Nanobody mutations at the RraB interface

The target is the bacterial ribonuclease E inhibitor RraB: MTQTLNRLRKLQITDDEELKLEYFFYTNTQNKAAQLAAEMEKLHYTVKHGVSAGDKNLFIVTGWTTRMKMSDEIVRKWTNKMCETGYIFDCEFDGWETNPDQDDSE

The starting nanobody, numbered sequentially along its chain: QVQLVESGGGLVQAGGSLRLSCAASGSIGSLRNMGWYRQAPGKQREVVATSHRYGYIRYADSVKGRFTISRDNDKNTVDLQMNNLKPEDTADYYCRAGARVGEYYYLGYWGQGTQVTVSS

Predicted complex (target, then binder):
Amino acid sequence: MTQTLNRLRKLQITDDEELKLEYFFYTNTQNKAAQLAAEMEKLHYTVKHGVSAGDKNLFIVTGWTTRMKMSDEIVRKWTNKMCETGYIFDCEFDGWETNPDQDDSE
Amino acid sequence: QVQLVESGGGLVQAGGSLRLSCAASGSIGSLRNMGWYRQAPGKQREVVATSHRYGYIRYADSVKGRFTISRDNDKNTVDLQMNNLKPEDTADYYCRAGARVGEYYYLGYWGQGTQVTVSS
């Protein structure tokens, strides 16, 4: 985790910077994807889900979080929460990415 | 490290078409999203279209029905077919790819951009 955020520090993004994270989950039924999507909406995250073009039994759930501080502790705790939520809904958490150039008004 | 090279931009009249191409090279074993963003002068960079490795595709509302993204995972390329172009599509267009750099973290890499100008 710490080494991962070092790439953001080299882009001058400090641990006080607040960014939205794009998150990704995979699952094997539309119902599981829809249930996870409802949980993400309770967190006020944006969410979309849909079927994979190459595998009808592969569903993707993805969206953007609210803004969070890019501190190692906050991102680590958030990542653990996403893994736990995925386990509860039988959806595999495949991590996150972000863009340093996010618009603050969004 | 991932390098992205865009091509296909240029000057076109309104109603015309262009096809943008982007090729990824380098440490490319784990690309998740690939896609196109654009930035008009004095405006913020915005998403145009993205294609997930497993084929989930998203478009900005302003381009739905006019633009088509396509991706070749074997060649690590992503193309954007832009039809019925409008002056408001004038912008620098940037390719972006998310590459895995940690267990749960992907880092976005950007191309240098290609200019599209749509004249009336």

All structures and binding effects here are computed predictions, and none has been measured.

1. Problem: How does p.Gly98Lys change the nanobody's affinity for RraB? Solution: It probably lowers it, so the starting design remains the parent, the best design so far. Gly98, in CDR3, only grazes the target's Glu97. A lysine might seem a natural partner for that acid, but the variant yields no reliable model of the complex. The loop may need glycine's small size or flexibility.

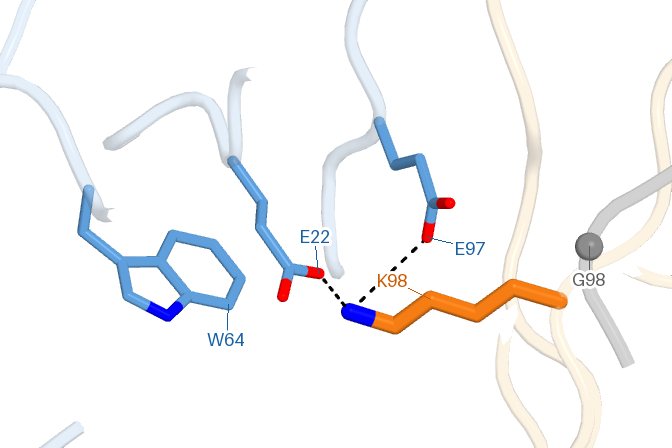
The p.Gly98Lys site near target Glu22, Trp64 and Glu97; close-ups show the old side chain in gray, the new one in orange and target residues in blue. The close-ups each come from a single predicted structure, whose polar contacts are dashed; the description keeps to bonds found in a majority of the models.

2. Problem: If p.Gly55Phe were the only difference from the parent, would binding stay the same? Solution: No, it is predicted to decrease, and the mutation is dropped. Gly55, in CDR2, lightly brushes the target's Ala53. With phenylalanine, the nanobody cannot be placed confidently, perhaps because the ring crowds this spot or the backbone needs a shape that favors glycine.

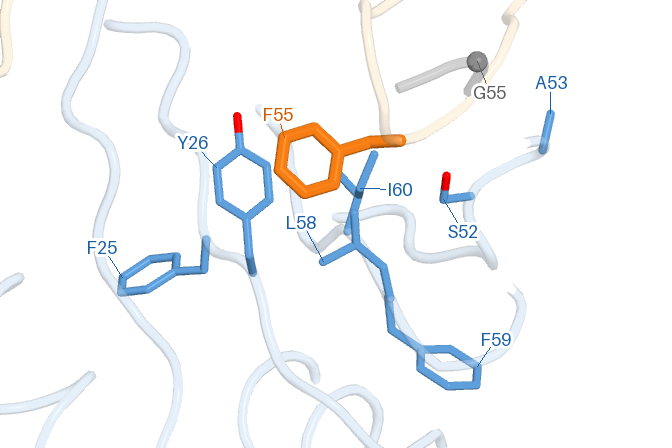
The p.Gly55Phe variant laid onto the parent's pose, near target Tyr26, Ser52, Ala53 and Leu58.

3. Problem: Would p.Tyr54Leu strengthen the nanobody's grip? Solution: Yes, modelled binding strengthens, and this variant becomes the parent. Like the tyrosine, Leu54 in CDR2 rests against the target's Tyr26 and Leu58 and hydrogen-bonds through its backbone to Ser52. It also reaches the target's Ile60, while the nanobody's Gly55 gains a backbone hydrogen bond with Ala53. The nanobody's His52 loses touch with Tyr26 and Ile60, but the compact, branched leucine seems to fit this hydrophobic patch well enough to compensate.

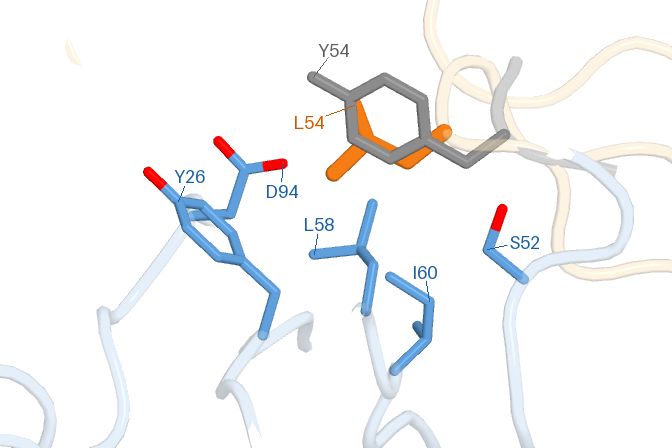
The p.Tyr54Leu mutation beside target Tyr26, Ser52, Leu58 and Ile60.

4. Problem: Does p.Tyr56Trp improve binding, or is it a liability? Solution: Neither; it is predicted to be neutral, so the parent stands. Tyr56, in CDR2, lies across the target's His49, Gly50, Ile60 and Thr62. Tryptophan covers much the same strand surface, trading His49 for Lys48. Meanwhile, the nanobody's Asn33 loses its hydrogen bond to Glu22, and Leu54 slips off Ile60. The larger ring seems to offer no net advantage.

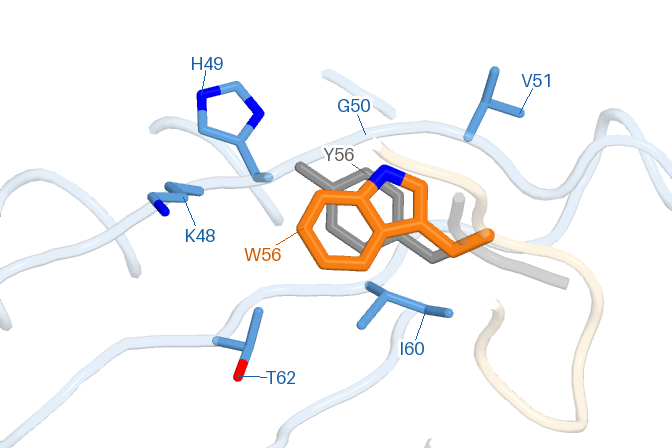
The p.Tyr56Trp mutation over target Lys48, His49, Gly50, Ile60 and Thr62.

5. Problem: Tighter or looser binding after p.Arg58Glu? Solution: Neither, really, in the prediction, and Arg58 stays. In the parent, this CDR2 arginine sits against the target's Lys48, putting like charges together. Glutamate turns that pairing into a salt bridge. The lack of a gain may reflect how little a surface ion pair is worth when water competes for both charges.

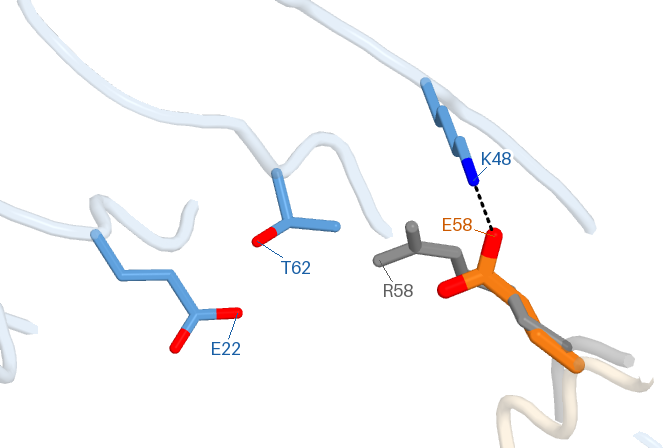
The p.Arg58Glu mutation near target Glu22, Lys48 and Thr62.

6. Problem: What does p.Tyr56Asn do to affinity? Solution: It probably lowers it, and the parent keeps its tyrosine. The ring's packing against the target's His49, Gly50, Ile60 and Thr62 gives way to a complex too uncertain to interpret. Since tryptophan is tolerated here, this surface likely wants a broad side chain, which a small polar amide cannot supply.

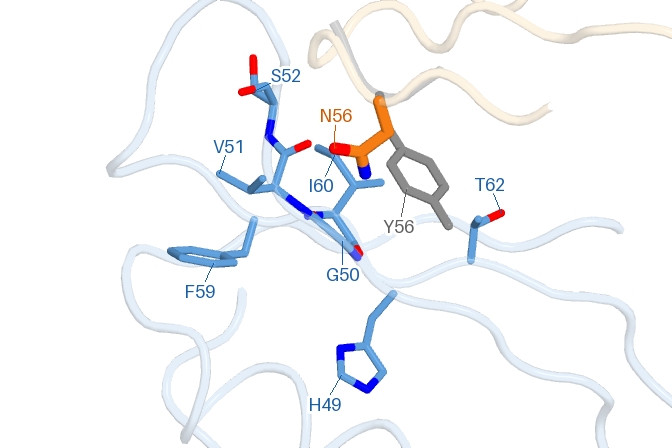
The p.Tyr56Asn variant laid onto the parent's pose, over target His49, Gly50, Ile60 and Thr62.

7. Problem: With p.Tyr106Lys as the only change, would binding hold steady? Solution: No, it is expected to fall, and the variant is set aside. Tyr106, in CDR3, pairs its backbone with the target's Trp96 and Thr98 and leans on Glu97. Lysine could in principle make the same backbone bonds and attract Glu97, yet no dependable binding arrangement emerges. The ring may help hold this stretch of CDR3 against the target's strand.

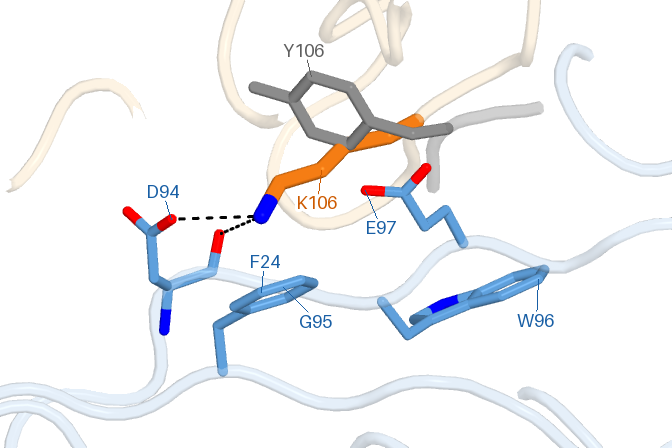
The p.Tyr106Lys site near target Phe24, Gly95, Trp96 and Glu97.

8. Problem: Would p.Arg53Lys give the nanobody a firmer hold? Solution: No, computed binding stays roughly where it was, and the arginine is retained. Arg53, in CDR2, forms a salt bridge with the target's Asp94, whereas the shorter lysine hardly reaches it. That bridge apparently contributes little, although the variant does preserve the positive charge.

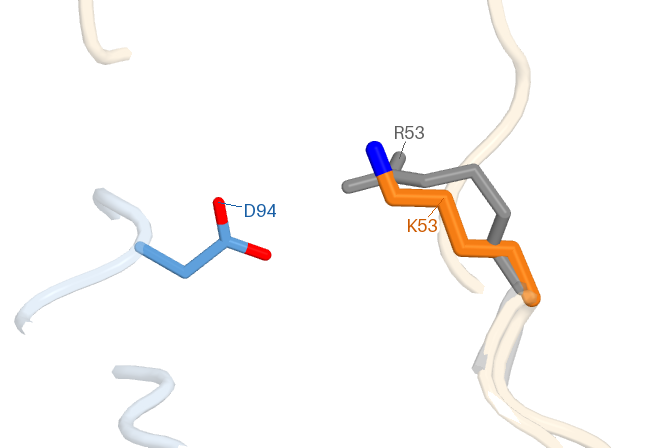
The p.Arg53Lys mutation opposite target Asp94.

9. Problem: Is p.Tyr105Phe an improvement or a liability? Solution: It improves predicted binding and is carried forward. Tyr105, in CDR3, touches the target's Thr4, Leu5 and Trp96 and hydrogen-bonds to the Thr4 backbone. Phenylalanine gives up Thr4, keeps Leu5 and Trp96, and meets Leu8, which the nanobody's Leu107 now leaves. Removing the hydroxyl may spare a polar group an awkward place among hydrophobic side chains.

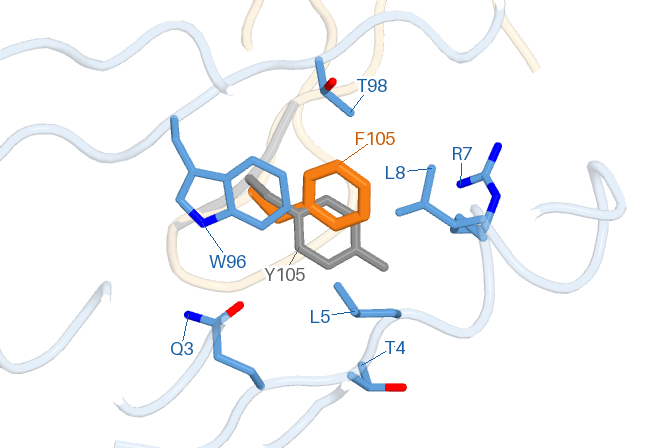
The p.Tyr105Phe mutation among target Thr4, Leu5, Leu8 and Trp96.

10. Problem: Is binding tighter or looser after p.Arg32Asn? Solution: Much tighter, by prediction, and this variant is the new parent. Arg32, in CDR1, touches the target's Phe24 and Gly95, hydrogen-bonds to the Asp94 backbone, and makes salt bridges with Asp94 and Glu97. Asparagine instead nestles against Glu97 and hydrogen-bonds to it, and the nanobody's neighboring Asn33 gains a bond from its backbone to Glu97. A short, neutral side chain may let CDR1 settle more comfortably, outweighing the lost ion pairs.

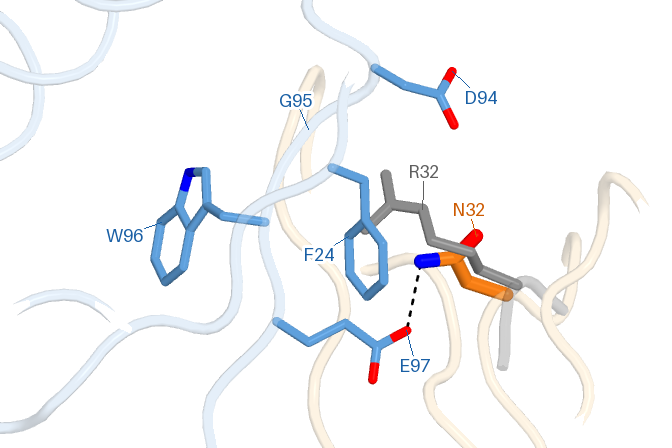
The p.Arg32Asn mutation near target Phe24, Asp94, Gly95 and Glu97.

11. Problem: How does affinity respond to p.Tyr104Asp? Solution: It is probably unchanged, and the parent stays. Tyr104, in CDR3, contacts the target's Thr79, Cys83, Phe93 and Gly95. Aspartate retains only Gly95 and the backbone hydrogen bond with Trp96. Elsewhere, CDR1 loses some contact with the target's Glu97, while the nanobody's Tyr56 and Leu107 pick up Lys48 and Thr98. The backbone pairing may matter more here than the ring.

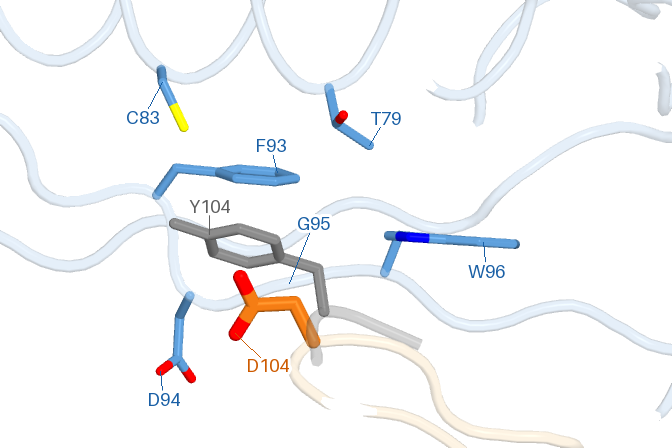
The p.Tyr104Asp mutation near target Thr79, Cys83, Phe93, Gly95 and Trp96.

12. Problem: If only p.Phe105Tyr set a variant apart from the parent, would binding be the same? Solution: No, modelled binding decreases, so Phe105 remains. The restored hydroxyl again bonds to the target's Thr4 backbone. The ring keeps Leu5 and Trp96 but leaves Leu8 and Thr98, and the nanobody's Asn32 no longer packs against Glu97. This agrees with the earlier swap, suggesting that the hydrogen bond does not repay the cost of accommodating the hydroxyl.

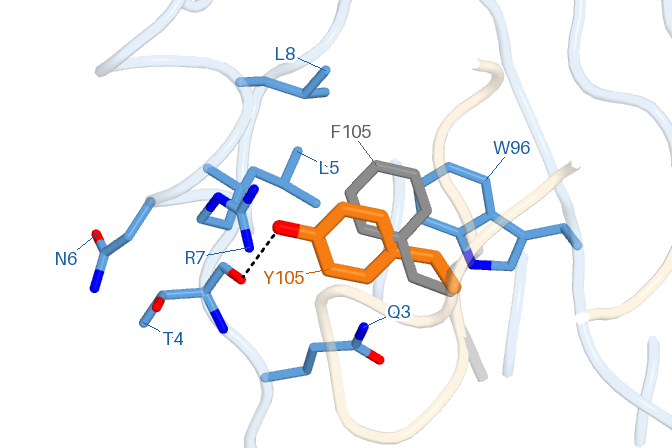
The p.Phe105Tyr mutation among target Thr4, Leu5, Leu8 and Trp96.

13. Problem: Would p.His52Phe strengthen the grip on RraB? Solution: No, it weakens the predicted grip and is not kept. His52, in CDR2, rests on the target's Phe24. Phenylalanine holds that contact and adds Thr62, and the nanobody's Leu107 reaches Pro100. However, the nanobody's Asn32 shifts its packing from Glu97 to Phe24, and Asn33 loses its backbone bond to Glu97. The bulkier, nonpolar ring may unsettle CDR1.

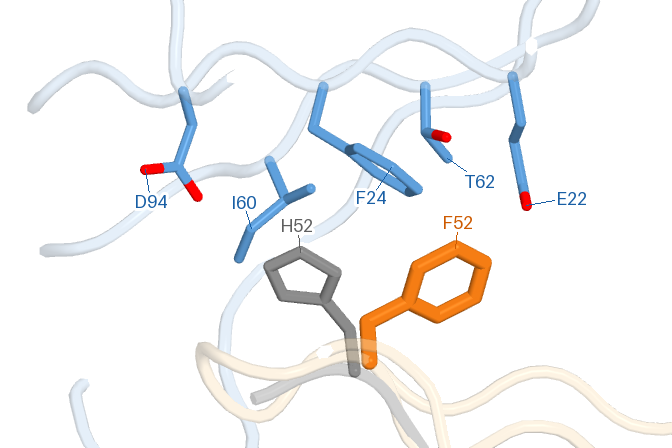
The p.His52Phe mutation near target Glu22, Phe24, Ile60 and Thr62.

14. Problem: Does p.Phe105Asp help binding or hinder it? Solution: It is a predicted liability, so the parent is unchanged. Aspartate hydrogen-bonds to the target's Gln3 and Thr4 and still touches Trp96, but abandons Leu5, Leu8 and Thr98. New polar contacts appear elsewhere, including a salt bridge from the nanobody's Arg96 to Glu22, while CDR1 loses some contact with Glu97. As with tyrosine, a polar group seems poorly suited to this largely hydrophobic site.

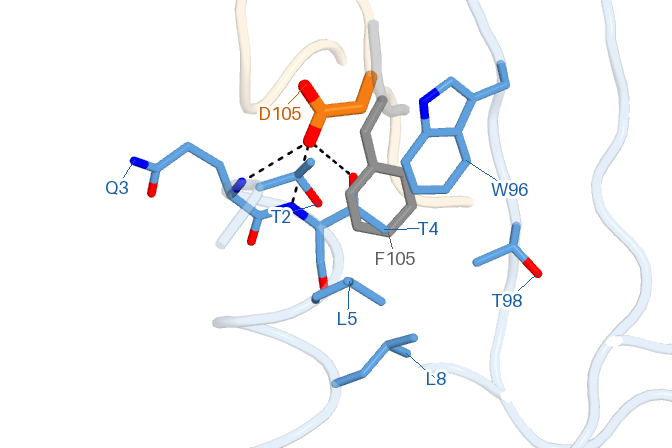
The p.Phe105Asp mutation near target Gln3, Thr4, Leu5, Leu8 and Trp96.

15. Problem: Tighter or looser binding with p.Asn32Asp? Solution: Looser, in the model, and Asn32 stays. Aspartate has nearly the same shape and still sits against the target's Glu97, but it loses the hydrogen bond and brings a negative charge close to Asp94 and Glu97. Repulsion and the missing donor probably outweigh a new contact between the nanobody's Ile57 and the target's Ala53.

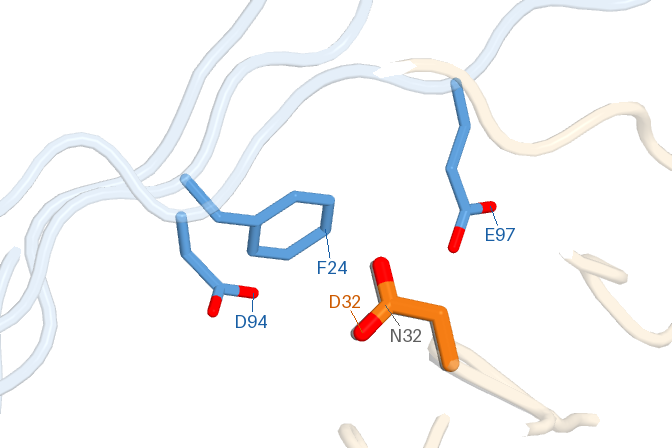
The p.Asn32Asp mutation beside target Phe24, Asp94 and Glu97.

16. Problem: How does p.Phe105Gly affect affinity? Solution: It probably leaves it about the same, and the parent is retained. The ring's packing with the target's Leu5, Leu8, Trp96 and Thr98 disappears, and glycine merely skims Thr4 and Trp96. The nanobody's Asn32 loses its packing against Glu97, but Leu107 takes up Leu8, perhaps compensating in part. Avoiding a polar side chain at 105 may therefore matter more than filling the space.

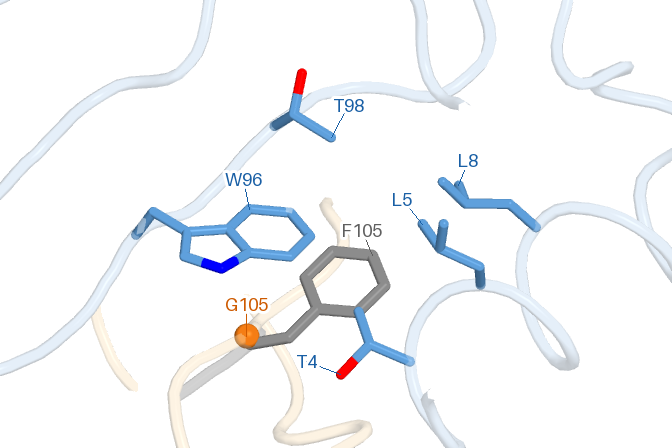
The p.Phe105Gly mutation near target Thr4, Leu5, Leu8, Trp96 and Thr98.

The best design overall carries p.Arg32Asn/p.Tyr54Leu/p.Tyr105Phe. It has a confidently modelled interface and is predicted to bind far better than the starting nanobody.

Its sequence is: QVQLVESGGGLVQAGGSLRLSCAASGSIGSLNNMGWYRQAPGKQREVVATSHRLGYIRYADSVKGRFTISRDNDKNTVDLQMNNLKPEDTADYYCRAGARVGEYFYLGYWGQGTQVTVSS

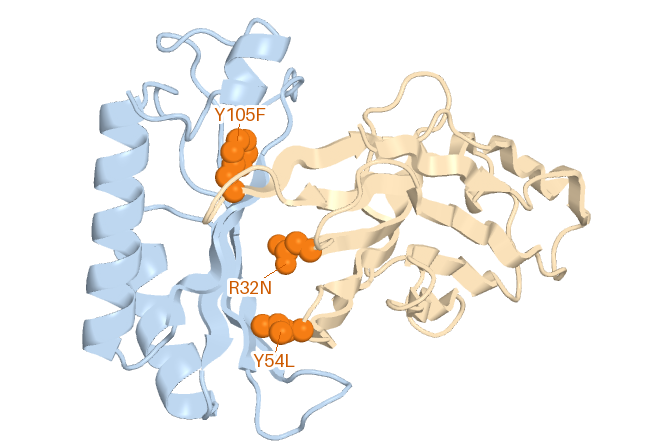
The final complex, with the target in pale blue, the nanobody in pale orange and the side chains that differ from the start as orange spheres.

What does RraB want from a binder? The predictions favor a CDR3 that pairs its backbone with the target's Trp96 and Thr98, using nanobody positions 104, 106 and 108. Tyrosine is preferred to lysine at 106, whereas the ring at 104 appears dispensable. At 105, facing the target's Leu5, Leu8 and Trp96, phenylalanine or even glycine is favored over tyrosine or aspartate.

In CDR1, they favor a short, neutral hydrogen-bond donor at 32 for the target's Glu97, with asparagine ahead of both arginine and aspartate. In CDR2, they favor leucine at 54 for the target's Tyr26, Leu58 and Ile60, an aromatic ring at 56 over Gly50, Ile60 and Thr62, and histidine over phenylalanine at 52.

The predictions argue against phenylalanine or lysine in place of the nanobody's Gly55 and Gly98, respectively. They also give little reason to chase salt bridges, since making one at position 58 or losing one at 53 scarcely changes expected binding.